Q: The target is a halobacterial 3-hydroxyacyl-CoA dehydrogenase NAD binding domain-containing protein, and the starting design is a 78-residue minibinder.

Target: MVVALEEIEIVSVVGAGQMGRGIAAVAALAGYEVFLNDVDESQLTEAEEEIEWSYGKAVENDSATAAETEAALDRITFTTELEAAVNDADFVTEAAVEKQSVKEDIFADLDRAAPWDAILATR

Starting design: MEEIFDIYQKKDGKFQPLATVRLEVDKNSTYDELVNDMVEQIMDAGDVDDEDKAREIAKVIITMMVPNENSDEYILNQ

This is the structural model for those sequences.
């Protein structure tokens, strides 16, 4: 049976390290509403600064306009609260630490917090 | 270079495997080629029978999670 599904509009990124902040920046610039989550507030502060820097470079290189990057940054919500990050997510990606036991704990939390029928992808 | 993606969908309160996708990505790969390849693999896995949904998933993954050495599409991709 073919079931029509809602469009993906909200992307949640768990882990604000180098990979996660890069994913968030690209998704926001592509037009997605983005939630970027990390348990460590200092990682979120660093991520916001690096995203702003990267958007500035994109404007310098004519890869994006200032208006586009300003709108993209406004689409990103930074939060230490996992539930806030994923309760409304259409698509979740996990970019946290590479240890298997930490990944298993994060998956358990996502099982509880994410909407029914949410999509999760990992590399 | 081979990139591997594990894709899950939440079912019955738990994220369950939907597909494992293996893409060959190099500097000559195009966005459309990668999306189409992933769509085919998602559909072949058998749990998604809606090509439009498979394409939405693939587009998100390719846009966000695949480095693109020949394009400004990955602005943070140094």
């Amino acid at each position: 049976m073919v079931v029509a599904l809602e469009e993906i509009e909200i992307v949640s990124v768990v882990g604000a390290g180098q990979m996660g902040r890069g994913i968030a920046a690209v998704a926001a610039l592509a037009g997605y509403e983005v939630f970027l989550n990390d348990v460590d507030e200092s990682q979120l502060t660093e991520a916001e600064e690096e995203i702003e820097w990267s958007y500035g470079k994109a404007v310098e290189n004519d890869s994006a306009t200032a208006a586009e990057t300003e709108a993209a940054l406004d689409r990103i919500t930074f939060t230490t609260e996992l539930e806030a990050a994923v309760n409304d997510a259409d698509f979740v990606t996990e970019a946290a630490v590479e240890k298997q036991s930490v990944k298993e704990d994060i998956f358990a939390d996502l099982d509880r917090a994410a909407p029914w029928d949410a999509i999760l992808a990992t590399r | 270079m081979e990139e591997i993606f594990d894709i899950y969908q939440k079912k019955d309160g738990k994220f369950q495997p939907l597909a494992t996708v293996r893409l060959e990505v190099d500097k000559n790969s195009t966005y459309d080629e990668l999306v189409n390849d992933m769509v085919e693999q998602i559909m072949d896995a058998g749990d998604v029978d809606d090509e439009d949904k498979a394409r939405e998933i693939a587009k998100v993954i390719i846009t966000m999670m695949v480095p693109n050495e020949n394009s400004d599409e990955y602005i943070l991709n140094q």

How does the binder sit?

A: Its first strand pairs with the target's strand around L120, while binder K10 and F15 meet the region around target D111. Its second helix covers a hydrophobic patch including target F91, and the following loop reaches target R123 and nearby helices. All structures and outcomes here are computed predictions, not measurements. Each candidate is compared with the baseline, the best design so far, and its edits carry forward only if it does better.

Q: Binder strand residue I4 grazes target T122 and R123. Does I4V give the target a stronger partner?

A: No, an equivalent one is predicted. Valine grazes the same residues, so the missing carbon probably contributes little.

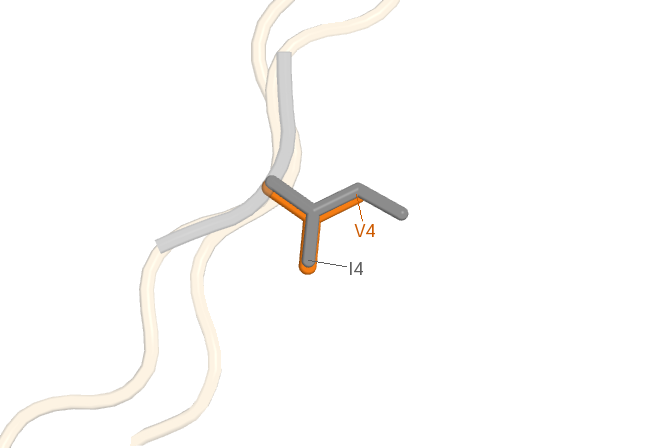
I4V, with no target residue near enough to draw; close-ups show old side chains gray, new ones orange and target residues blue. In every panel, a dashed line is a polar contact in that particular model; the description keeps to bonds found in a majority of the models.

Q: On the binder's second strand, K14 touches target D111, and F15 nestles among target L110, D111, A114, A118 and L120. How would K14H+F15I change the interaction?

A: It would weaken it, the predictions say. Histidine only skims D111, and isoleucine reaches target F107 but leaves A114, A118 and L120. Lost charge or poorer filling could be responsible.

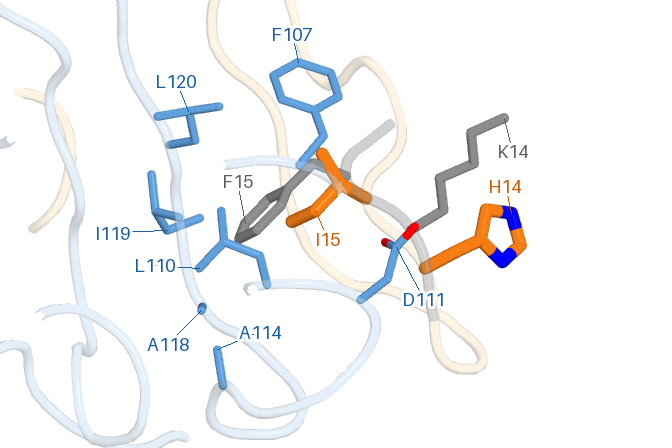
K14H+F15I beside target L110, D111 and L120.

Q: Binder loop residue M65 lies against target T93, A121, T122 and R123. Is binding worse or better with M65D?

A: Worse, by prediction. Aspartate keeps only its contact with R123 and loses the backbone hydrogen bond to it. It is probably too short to span this site.

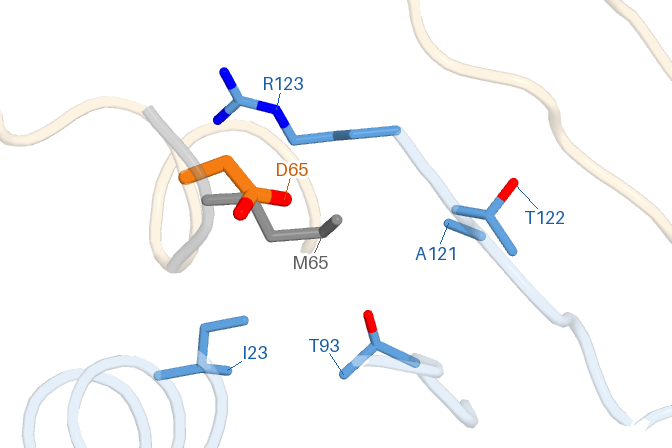
M65D beside target T93, A121 and R123.

Q: Binder I4 is peripheral, while loop residue L76 rests on target G22, A25 and S54. Does I4N+L76G make a stronger partner?

A: No, a comparable one is expected. Asparagine stays peripheral and glycine makes no lasting contact, suggesting that the leucine is dispensable.

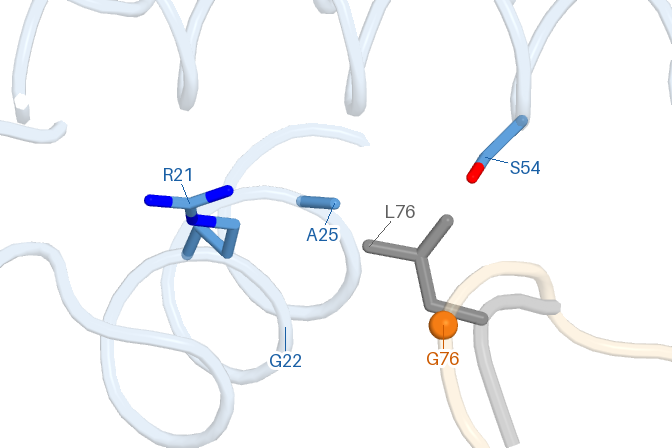
L76G beside target G22, A25 and S54.

Q: Binder loop residue D49 brushes target M1. What would D49E do?

A: It likely wouldn't change predicted binding. Glutamate keeps the charge and finds no stable contact.

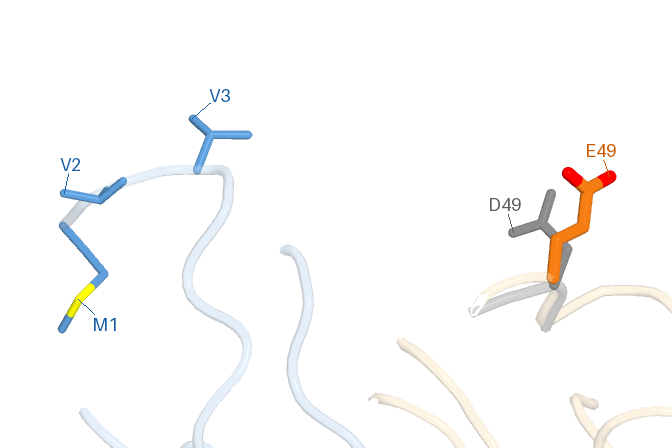
D49E near target M1, V2 and V3.

Q: Binder F15 fills the pocket by target L110 and L120, and its backbone hydrogen-bonds to target D111. Worse or better with F15W?

A: Far worse, as modelled. Tryptophan adds target I119, but that hydrogen bond disappears, as does binder K14's contact with D111. The larger ring probably pushes the strand out of position.

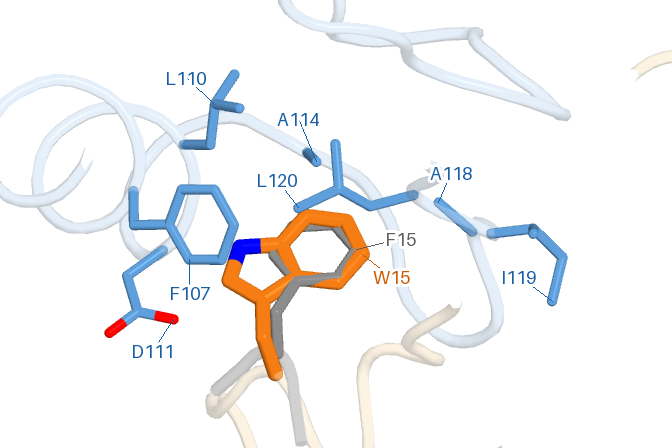
F15W among target L110, D111, I119 and L120.

Q: Binder strand residue K10 touches target D111 and W116 and hydrogen-bonds to the backbone of target D111 and A114. Binder Q78 has no steady contact. Does K10I+Q78R make a stronger partner?

A: No, a much weaker one is predicted. Isoleucine touches target W116 and L120 but loses both bonds, and binder F15 loses its bond to D111. Arginine finds no partner. The missing lysine amine is the likelier cause, though the edits come together.

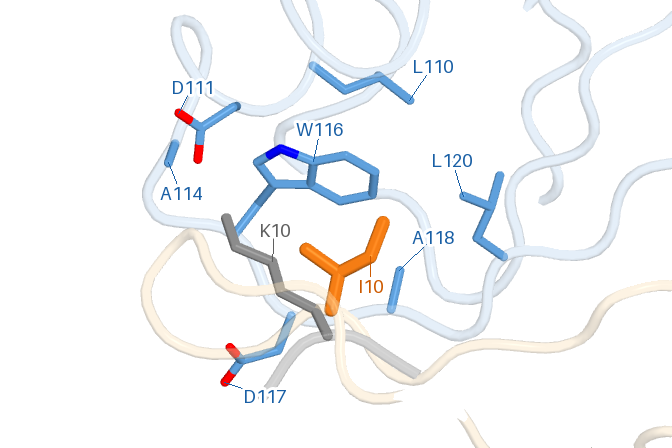
K10I beside target D111, A114 and W116.

Q: Binder strand residue Y8 leans on target F107 and L120. How would Y8W affect the interaction?

A: Little change is expected. Tryptophan keeps those contacts and the backbone pairing with L120, and adds target T122. Either aromatic ring seems to suffice.

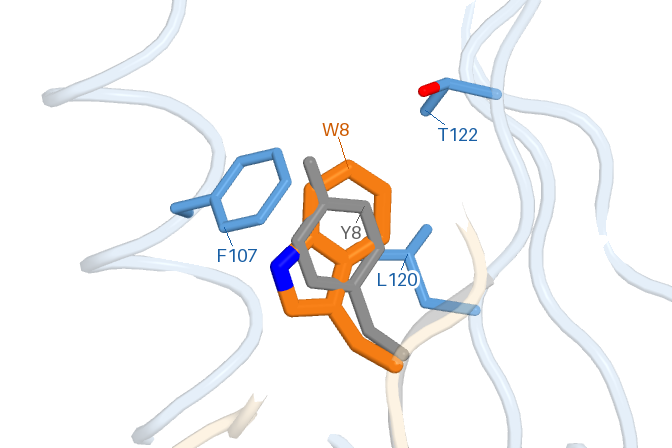
Y8W beside target F107, L120 and T122.

Q: Binder loop residue G13 skims target D111, and binder helix residue K53 meets target L5. Worse or better with G13K+K53I?

A: Most likely neither, the predictions suggest. Lysine still only skims D111, and isoleucine meets target V3 instead. Binder E3 loses its salt bridge to target R123, with no evident net cost.

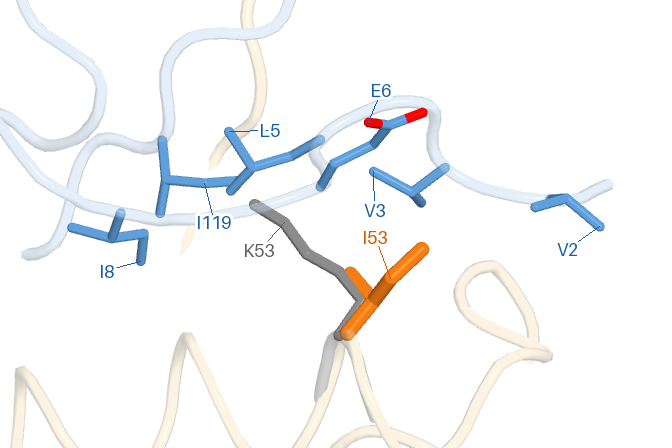
K53I near target V3 and L5.

Q: Binder D6 pairs through its backbone with target T122, and binder I7 grazes target I119, L120 and A121. Does D6N+I7L make a stronger partner?

A: No, an equivalent one as computed. Asparagine keeps the pairing, which needs no particular side chain. Leucine settles against A121, perhaps offsetting hydrogen bonds lost elsewhere.

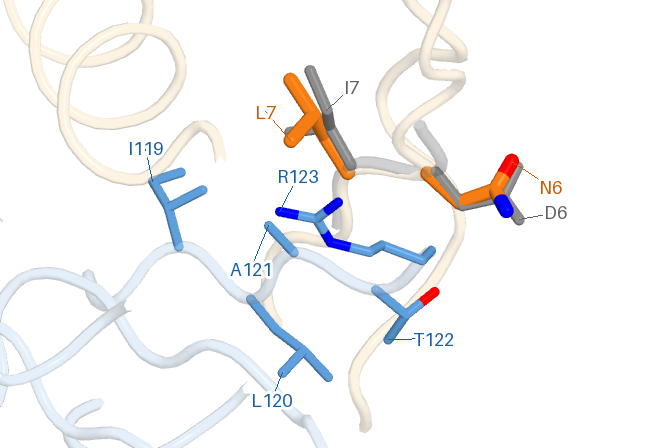
D6N+I7L along target I119 to R123.

Q: Binder helix residue M64 presses against target V11, I23, A27 and F91. How would M64A change the interaction?

A: It would strengthen it, by prediction, so M64A enters the baseline. Alanine keeps only A27, but binder V60 now reaches V11 and binder M65 reaches I23. Removing bulk probably lets these neighbors settle in.

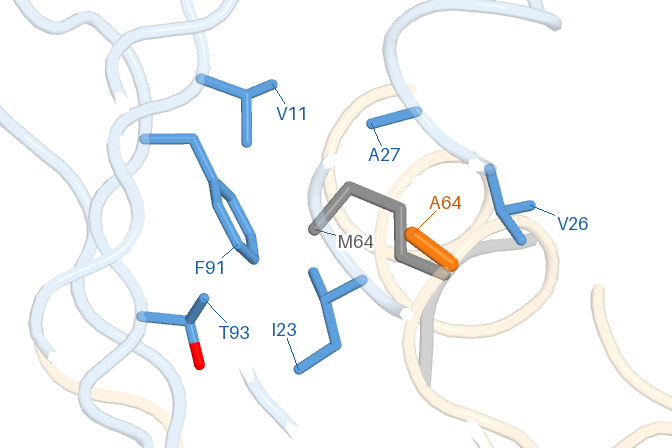
M64A among target V11, I23, A27 and F91.

Q: Binder G13 sits at the rim, while M65 now spans target I23, F91, T93 and A121 to R123. Worse or better with G13T+M65E?

A: Neither, as modelled. Threonine stays at the rim. Glutamate gives up several contacts but keeps I23 and the backbone bond to R123, and hydrogen-bonds to T93. Its extra length over aspartate may explain this, though the baseline has also changed.

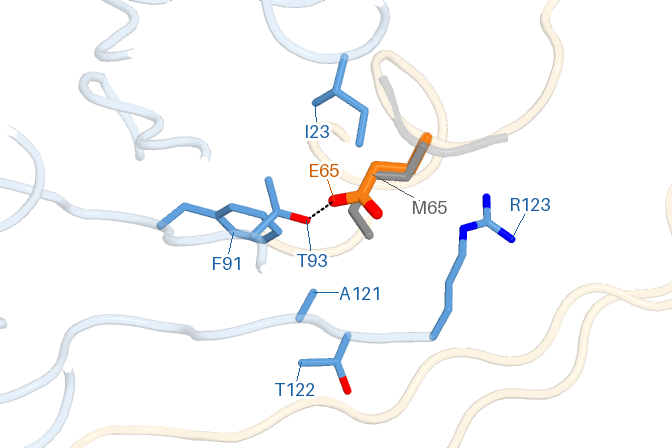
M65E beside target I23, T93 and R123.

Q: Binder helix residue T63 lightly brushes target V26 and A30. Does T63F make a stronger partner?

A: No, a weaker one is predicted. The ring lies against both, but binder A64 loses target A27. The bulk may prop the helix away.

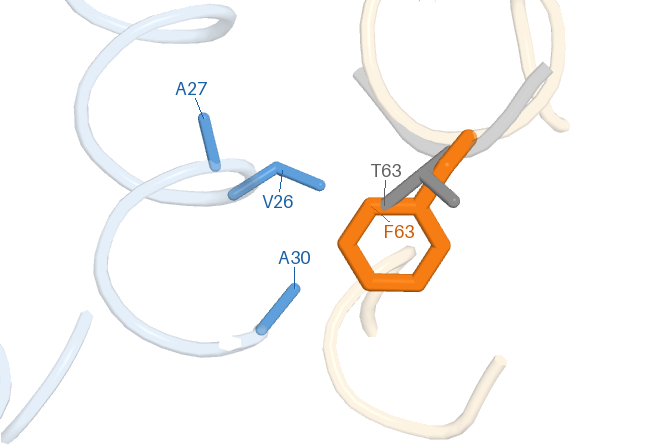
T63F beside target V26, A27 and A30.

Q: On that helix, binder V60 contacts target I8, V11, Y32 and F91, and binder A64 contacts target A27. What would V60I+A64Y do?

A: It would greatly weaken predicted binding. Tyrosine adds target I23 and V26, but isoleucine loses V11 and Y32, and binder M65 loses I23. Crowding is plausible, though neither edit can be blamed alone.

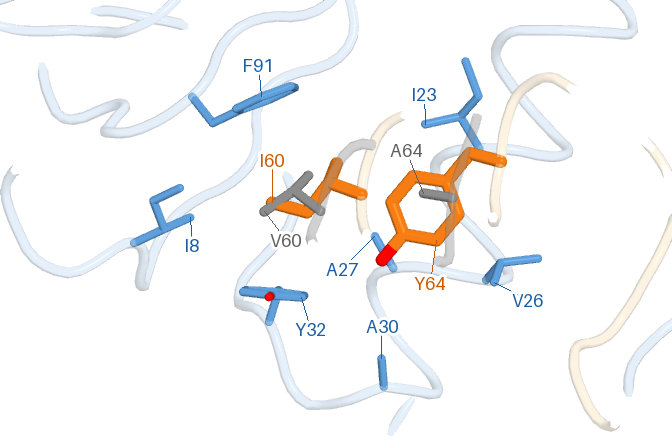
V60I+A64Y among target I8, I23, Y32 and F91.

Q: Binder strand residue L18 grazes target I119, and binder helix residue D52 rests on target L5. Worse or better with L18I+D52N?

A: Better, the predictions say, so both join the baseline. Isoleucine has no steady contact, asparagine only brushes L5, and binder K10 loses its backbone pairing with target A118. The contacts don't explain the gain.

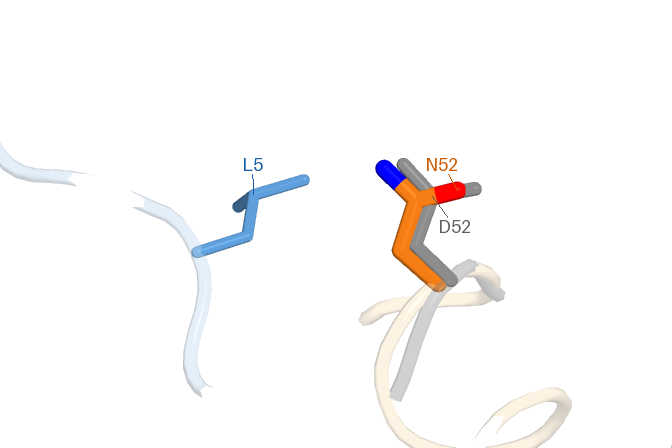
D52N beside target L5.

Q: Binder loop residue V66 makes no lasting target contact. Does V66W make a stronger partner?

A: No, a weaker one is expected. Tryptophan finds no contact either, and the binder shifts, with its M65 losing target I23 and F91. The large ring may disturb the loop.

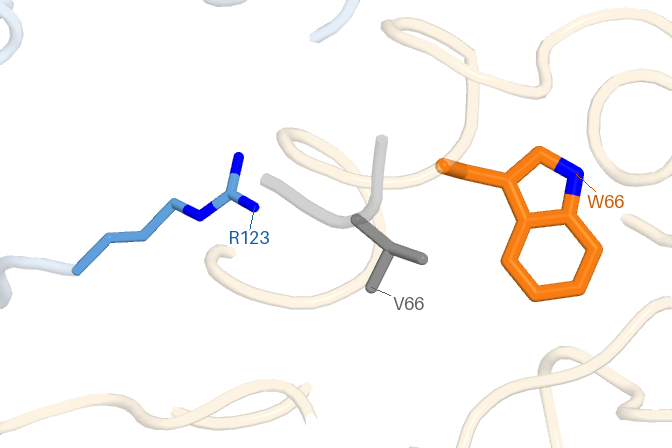
V66W near target R123.

Q: Binder I4 grazes target T122 and R123, and binder loop residue I75 lies on target R21, G22 and A25. How would I4V+I75V change the interaction?

A: It likely wouldn't, as modelled. V4 remains marginal, and V75 trades those contacts for a backbone hydrogen bond to target S54. This stretch seems adaptable.

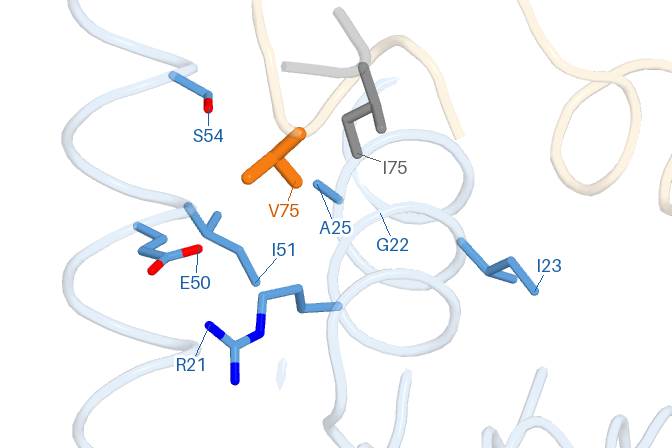
I75V near target R21, A25 and S54.

Q: Which design is best overall?

A: The one carrying L18I+D52N+M64A, which has a confidently modelled interface and is predicted to bind better than the start.

Final design: MEEIFDIYQKKDGKFQPIATVRLEVDKNSTYDELVNDMVEQIMDAGDVDDENKAREIAKVIITAMVPNENSDEYILNQ

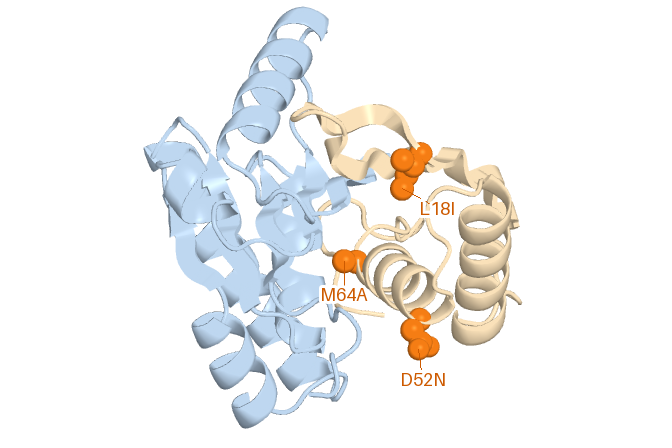
The final complex, with the target pale blue, the binder pale orange and the changed side chains as orange spheres.

Q: What does this target want from a binder?

A: The predictions favor backbone pairing from binder positions 6 and 8 to target T122 and L120, with an aromatic ring at 8. Around target D111, they favor a hydrogen-bonding lysine at binder position 10 and phenylalanine at 15, where tryptophan is especially costly.

On the helix, they favor keeping binder V60 and I61 against target F91, with a small residue at 64. Position 65 does well with methionine's reach and tolerates glutamate, but aspartate fares worse. They also favor binder I18 and N52 together, for unclear reasons, while positions 4, 13, 49, 75 and 76 look permissive. Avoid bulky rings at 63 and 66, and added bulk at 60 and 64 together: on this surface, a close fit seems to matter more than extra contacts.